# Mutating a nanobody against adenosylcobinamide kinase

Target, bacterial adenosylcobinamide kinase (possibly one domain): MIFIIGGENQGKLEYLFNISRFKKEDVVDCLNVDGLKAEEILMSNKPVIYNFNNLIKELLVVYDDEEKVKENIKKMIKENRKAVIISNEIGYGIVPIDKFERRYRELTGRICCEIAKESKEVHRVICGIGTIIKGEEND

Starting nanobody, numbered sequentially along the chain: QLQLVESGGGLVQAGGSMRLSCAASGSISHYSTGWHRQAPGKQRELVAAIWREYLDYDDSVKGRFTISRDNTKNTVYLQMNSLKVEDTAVYYCARRDYSGGTIYYYWGQGTQVTVSS

This is the structural model for those sequences.
């Protein structure tokens, strides 16, 4: 599993295309998914999952239960161990006033820590330039 | 300067098998590395590539060719089975780098593969 993180609009997907042989057809984009599509993505065999933070958000809407969201994502990770996961970094700004957005912020941070733990490599992308922050010396 | 050296090419009968090797003077494990080929009068085209644990094959070679890598030897292999006359080409080893928003290729010198009927 490879995990790619960075701020919004930092060119994370284009970065992946440039360092790998993945193509647009290998990608499932989570940006505008609803609850039914979100559950379908959990069962997808697509090798690249883009805008993963949005999947977390929609699952939290559907389940209204952080533990259930975490459980389903852990299952997906175990069943799709070769996935490349691309997520926006969230939680570095002002703490949201809205209760749901605070739950989403905290949940996403916890899930991304688990994904990073399970990943062989973690890349951070800033202005289209990626840095490997985990995985250089896996041998 | 990265050096890529191909070996294992030659003449083979249709239906036969051949294995190409590409020895790199530096690391290939973090880079998309693989094989392109150029037939007479045609453009160079991708045959197979490996990036990390992910493989990419041209449709014309799927099920017949297998790419593999030995990171301890910085070597990439192309096992070619069920060879066809259409597979006749110069086969090039390539490493694809991405640095500062720009894609660069390192190419080997090429090795001739000729498939006779």
């Amino acid at each position: 599993m490879i995990f790619i993180i960075g701020g919004e609009n930092q060119g994370k997907l284009e970065y992946l295309f440039n360092i790998s042989r993945f193509k647009k057809e290998d990608v499932v984009d989570c940006l505008n998914v609803d609850g039914l599509k979100a559950e379908e993505i959990l069962m997808s065999n697509k090798p690249v999952i883009y805008n993963f933070n949005n999947l977390i958000k929609e699952l939290l809407v559907v389940y209204d239960d952080e533990e259930k969201v975490k459980e389903n994502i852990k299952k997906m990770i175990k069943e799709n161990r070769k996935a490349v996961i691309i997520s926006n970094e969230i939680g570095y700004g002002i703490v949201p006033i809205d209760k749901f957005e605070r739950r989403y912020r905290e949940l996403t941070g916890r899930i991304c820590c688990e994904i990073a733990k399970e990943s062989k490599e973690v890349h951070r992308v800033i202005c289209g330039i990626g840095t490997i922050i985990k995985g250089e010396e896996n041998d | 300067q990265l050096q890529l050296v191909e070996s294992g090419g030659g003449l083979v009968q249709a239906g036969g098998s051949m294995r190409l090797s590409c020895a790199a003077s530096g690391s290939i494990s973090h880079y998309s590395t693989g094989w392109h080929r150029q037939a007479p009068g045609k453009q160079r085209e991708l045959v197979a590539a490996i990036w990390r644990e992910y493989l990419d094959y041209d449709d014309s070679v799927k099920g017949r060719f297998t790419i593999s890598r030995d990171n301890t030897k910085n070597t990439v292999y192309l096992q070619m089975n069920s060879l066809k006359v259409e597979d006749t080409a110069v086969y090039y080893c390539a490493r694809r780098d991405y640095s500062g928003g720009t894609i660069y290729y390192y190419w080997g010198q090429g090795t001739q593969v000729t498939v006779s009927s």

All structures and binding outcomes here are computed predictions, not measurements.

Step 1. Q: Is the nanobody's S32L variant expected to keep, gain or lose binding? A: Likely to gain binding. In CDR1, S32 rests against the target's R21, while leucine reaches both S20 and R21. The added packing probably outweighs a lost hydrogen bond from the binder's Y98 to the target's G128 backbone. This variant becomes the reference, the best design so far and the base for further mutations.

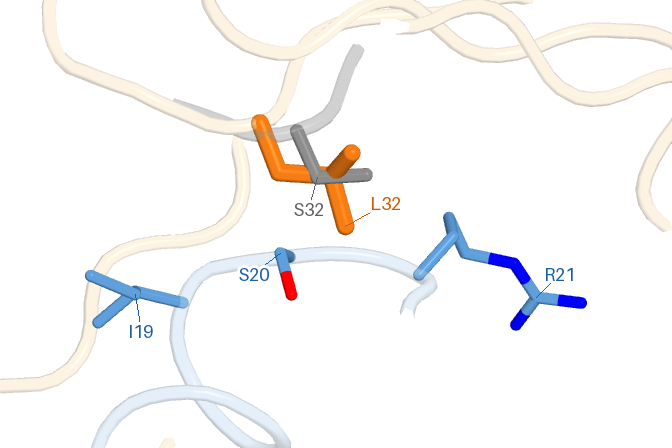
S32L is shown with the old side chain gray, the new one orange and target residues I19, S20 and R21 blue. Only one of the repeated predictions is pictured each time, with dashes for its possible hydrogen bonds; some don't hold up in repeat predictions, and the text doesn't count them.

Step 2. Q: Is predicted binding worse or better with Y54R, D56G and Y98F? A: Far worse, so the reference stays. Beforehand, Y54 lies against the target's I2, F22, K82 and V84, D56 forms a salt bridge with its R21, and Y98 hydrogen bonds to its N18. The variant cannot be placed reliably on the target, and no single mutation can be blamed.

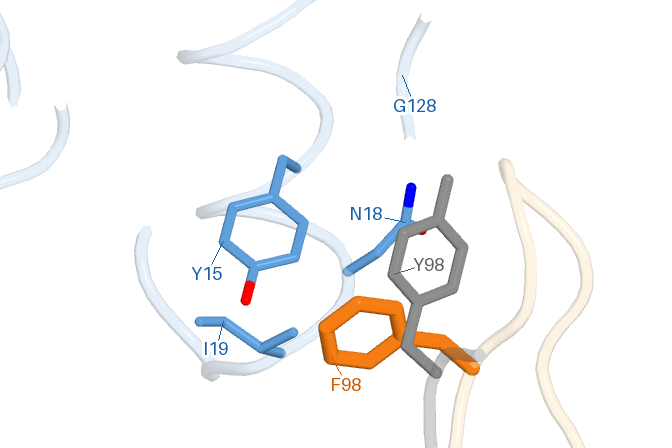
Y98F, laid onto the earlier design's pose, appears with target residues Y15, N18 and I19.

Step 3. Q: How's predicted binding affected by H30Y? A: It isn't, really, and H30 stays. This CDR1 histidine hydrogen bonds to the target's E121 and E137, whereas tyrosine leans on its E136 and E137. Those bonds seem dispensable here, at least with another ring in place.

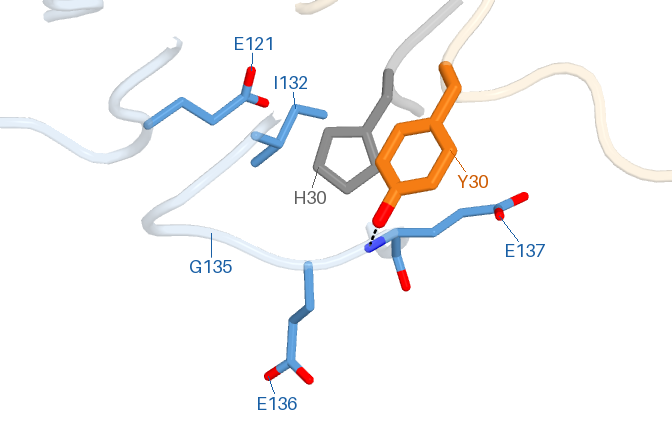
H30Y is shown with target residues E121, E136 and E137.

Step 4. Q: Should we expect R52T with R96Q to keep, gain or lose binding? A: Likely to gain it, and both mutations join the reference. In CDR3, R96 sits near the target's R21, which is also positive. Glutamine removes that charge while keeping a hydrogen bond to the target's N18 backbone. In CDR2, T52 still touches the target's I2 but gives up a salt bridge to its E121. Relief of repulsion is a plausible explanation, though the mutations are tested together.

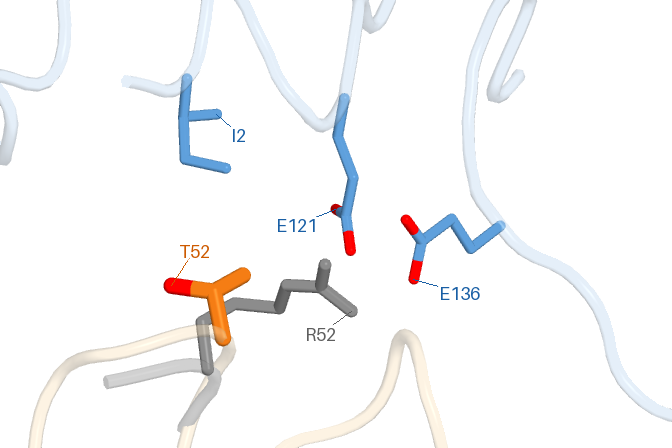
R52T is shown with target residues I2, E121 and E136.

Step 5. Q: Is modelled binding worse or better with G26N? A: Neither; it is about the same, so G26 stays. Neither glycine nor asparagine makes lasting contact with the target from this CDR1 position.

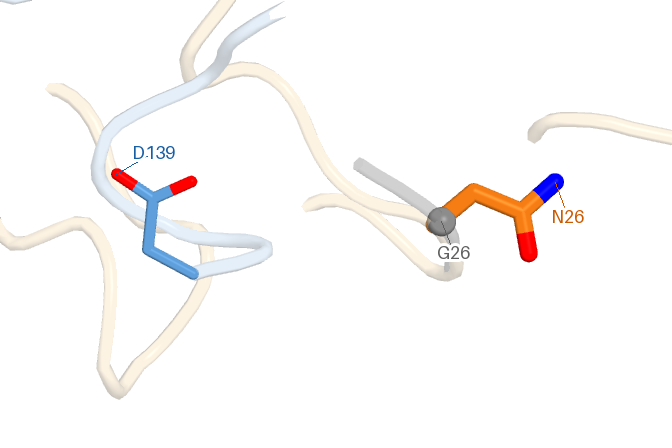
G26N is shown with target residue D139.

Step 6. Q: How's computed binding affected by E53R, D56S and Y98R? A: Very negatively, and all are dropped. E53 and D56 in CDR2 form salt bridges with the target's K120 and R21, while Y98 in CDR3 covers its Y15, N18 and I19. No dependable binding pose emerges for the variant. Removing acids and adding arginines probably suits this positively charged surface poorly.

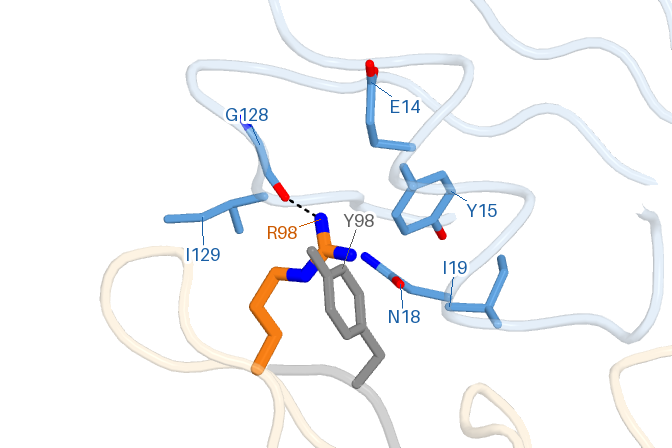
Y98R is shown with target residues Y15, N18 and I19.

Step 7. Q: Is a variant with H30N and Y98H expected to keep, gain or lose binding? A: Likely to lose a great deal, so the reference stands. H30 hydrogen bonds to the target's E121 and packs against its I132 and G135 to E137, while Y98 covers the target helix. Both replacements are smaller and may fill these sites less well, but the variant's pose is too uncertain to tell.

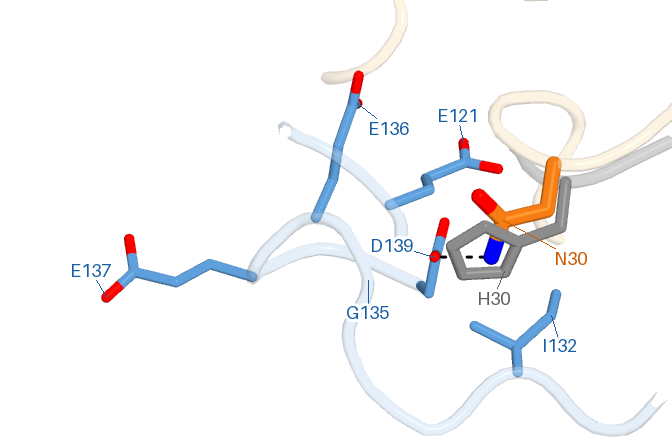
H30N is shown with target residues E121, I132 and E136.

Step 8. Q: Is predicted binding worse or better with L32K and G100L? A: Far worse, and neither is kept. Lysine puts a positive charge where L32 meets the target's R21, and leucine adds bulk where G100 in CDR3 only grazes its I129. Repulsion or a distorted loop could be responsible, though there is no trustworthy pose to check.

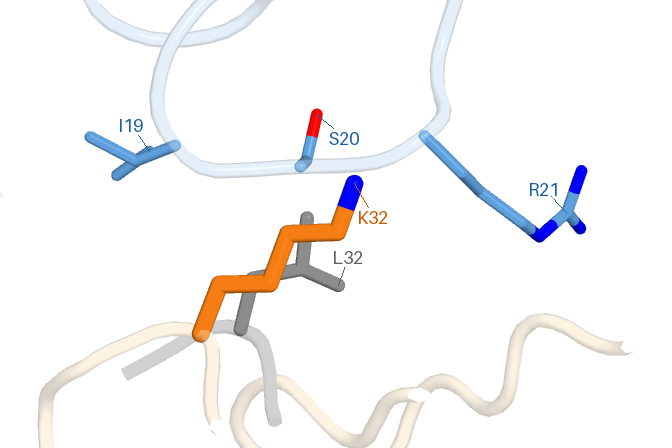
L32K is shown with target residues I19, S20 and R21.

Step 9. Q: How's modelled binding affected by S27L and Y98L? A: Negatively, so both are dropped. Position 27 in CDR1 trades a hydrogen bond to the target's E137 for contact with its D139. Where Y98 spans the target's Y15, N18 and I19, leucine reaches only I19. Either loss could matter.

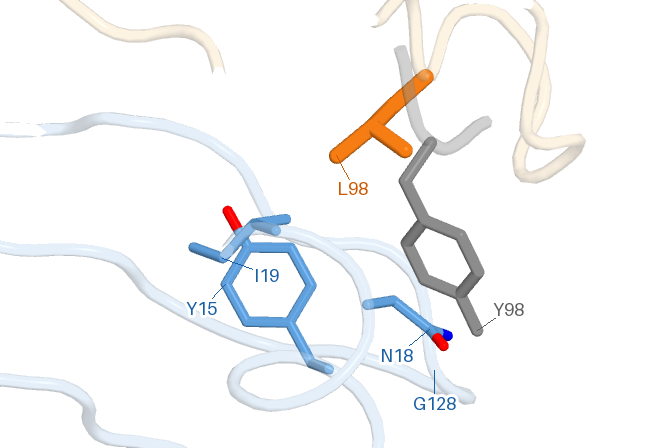
Y98L is shown with target residues Y15, N18 and I19.

Step 10. Q: Should we expect S27N, S29H and Y98T to keep, gain or lose binding? A: Likely to lose binding, so the reference holds. N27 hydrogen bonds to the target's E137 backbone, and binder position 29 stays peripheral. T98 merely brushes the target's N18 and I19, and the binder's W51 loses its hydrogen bond to that I19 backbone. A looser hold on the helix seems the likeliest cause.

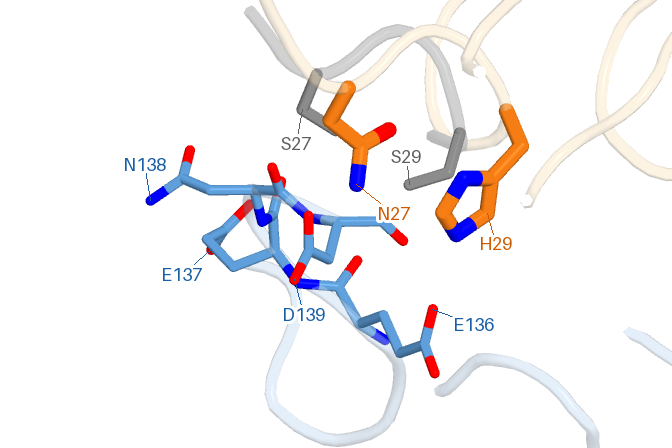
S29H and S27N are shown with target residues E136 to D139.

Step 11. Q: Is computed binding worse or better with G26P and I103F? A: Far worse, and neither is kept. In CDR3, I103 skims the target's N18, while phenylalanine presses against N18 and I19. Position 26 still makes no stable contact, and the binder's framework L46 loses touch with the target's R21. The contacts do not readily explain so large a drop.

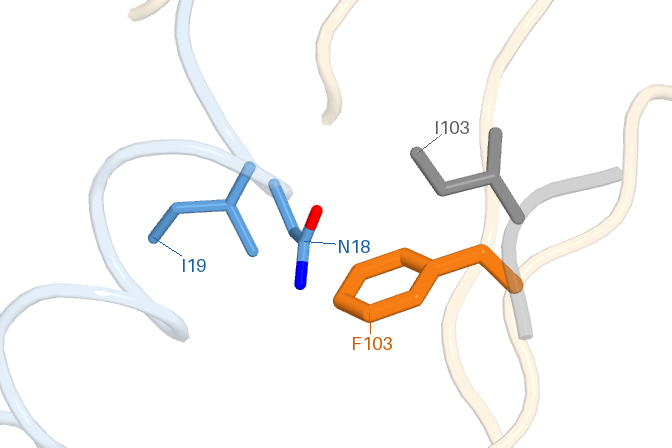
I103F is shown with target residues N18 and I19.

Step 12. Q: How's predicted binding affected by L32Y? A: Very negatively, so L32 stays. Leucine fits against the target's S20 and R21, but the tyrosine variant finds no convincing pose. The ring is probably too large for this space.

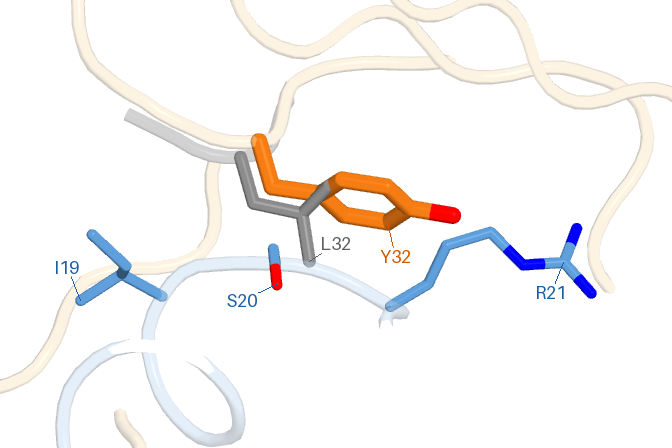
L32Y is shown with target residues I19, S20 and R21.

Step 13. Q: Is a variant with L32S and T52R expected to keep, gain or lose binding? A: Likely to lose a lot, so both reversions are dropped. R52 regains its salt bridge to the target's E121, but the binder's H30 loses its hold on that glutamate. S32 only grazes the target's I19 and R21. The restored bridge apparently cannot offset these losses, which agrees with leucine's benefit in step 1.

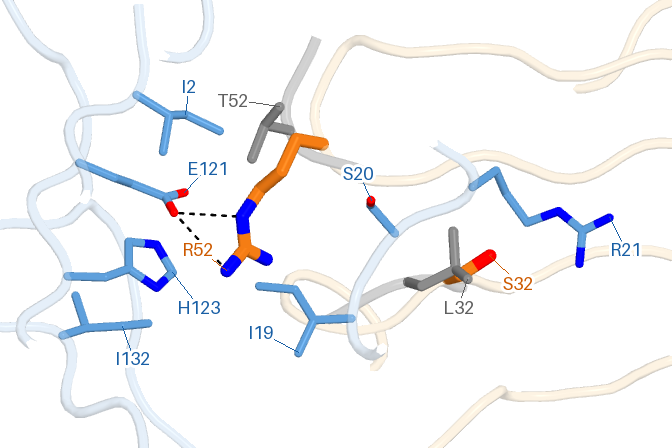
T52R and L32S are shown with target residues I2, S20, R21 and E121.

Step 14. Q: Is modelled binding worse or better with T52H, S99T and I103V? A: Better, and all three enter the reference. T52 touches only the target's I2, whereas histidine also reaches its K120 and hydrogen bonds to its E121. V103 settles against the target's N18, which I103 only skims, and binder position 99 makes no lasting contact either way. H52 is a plausible contributor, but its effect is not isolated.

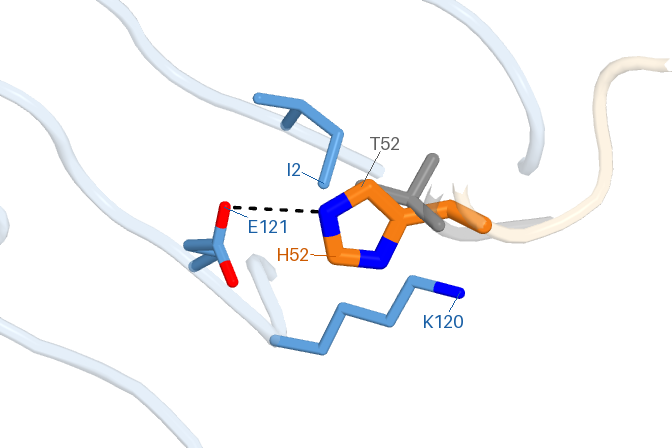
T52H is shown with target residues I2, K120 and E121.

Step 15. Q: How's computed binding affected by L32V and Y54S? A: Negatively, so the reference stays. Valine still meets the target's S20 and R21. Serine, however, gives up Y54's packing against the target's F22, K82 and V84 and its hydrogen bond to the K82 backbone, leaving a faint touch on F22. That suggests the missing tyrosine is the larger cost.

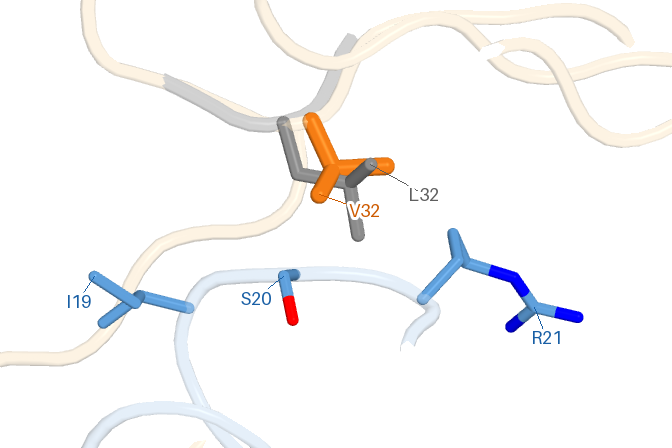
L32V is shown with target residues I19, S20 and R21.

Step 16. Q: Should we expect H30I with L32Y to keep, gain or lose binding? A: Likely to lose a great deal, and neither is kept. The mutations replace the CDR1 residues that meet the target's E121 and R21, and no reliable pose results. L32Y alone is very damaging in step 12, so this says little about H30I.

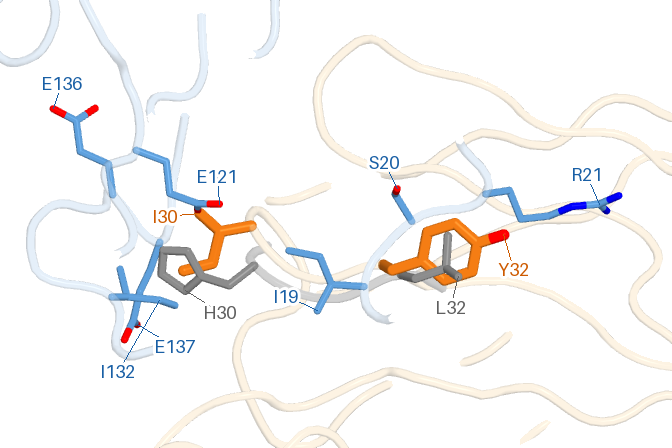
H30I and L32Y are shown with target residues S20, R21, E121 and I132.

Step 17. Q: Is predicted binding worse or better with A49Q? A: Far worse, so A49 stays. This small CDR2 residue sits against the target's R21. Glutamine hardly touches that arginine, and the binder's L32 and L46 lose contact with it too. The longer side chain probably crowds R21 out of its niche.

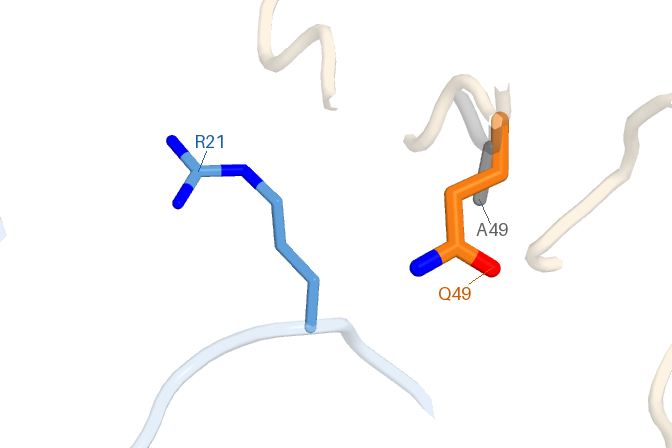
A49Q is shown with target residue R21.

The best design is the reference from step 14, carrying S32L, R52H, R96Q, S99T and I103V. It is predicted to bind far better than the start, with a confidently modelled interface.

Final nanobody: QLQLVESGGGLVQAGGSMRLSCAASGSISHYLTGWHRQAPGKQRELVAAIWHEYLDYDDSVKGRFTISRDNTKNTVYLQMNSLKVEDTAVYYCARQDYTGGTVYYYWGQGTQVTVSS

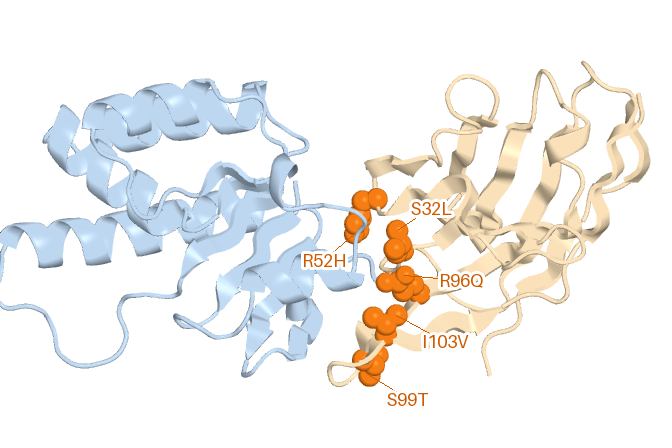
The final complex shows the target in pale blue and the binder in pale orange, with side chains that differ from the start as orange spheres.

So what does this target want? Around its R21, the predictions favor a snug niche made of a medium aliphatic L32, a small A49 and framework L46, with acidic D56 and neutral Q96 nearby.

They also favor aromatic cover. The binder's W51, never mutated here, lies across the target's I2, L16, I19, S20 and F22. Y54 covers the target's F22, K82 and V84, and Y98 covers its Y15, N18 and I19. Polar contacts complete the modelled interface, with the binder's H30 and H52 hydrogen bonding to the target's E121, and E53 pairing with the target's K120.

The predictions argue most directly against tyrosine at binder position 32 and glutamine at 49, probably because of their bulk. They also discourage placing positive charge near the target's R21, removing the binder's acids at 53 and 56, or replacing its Y54 or Y98, though that evidence comes only from combined mutations.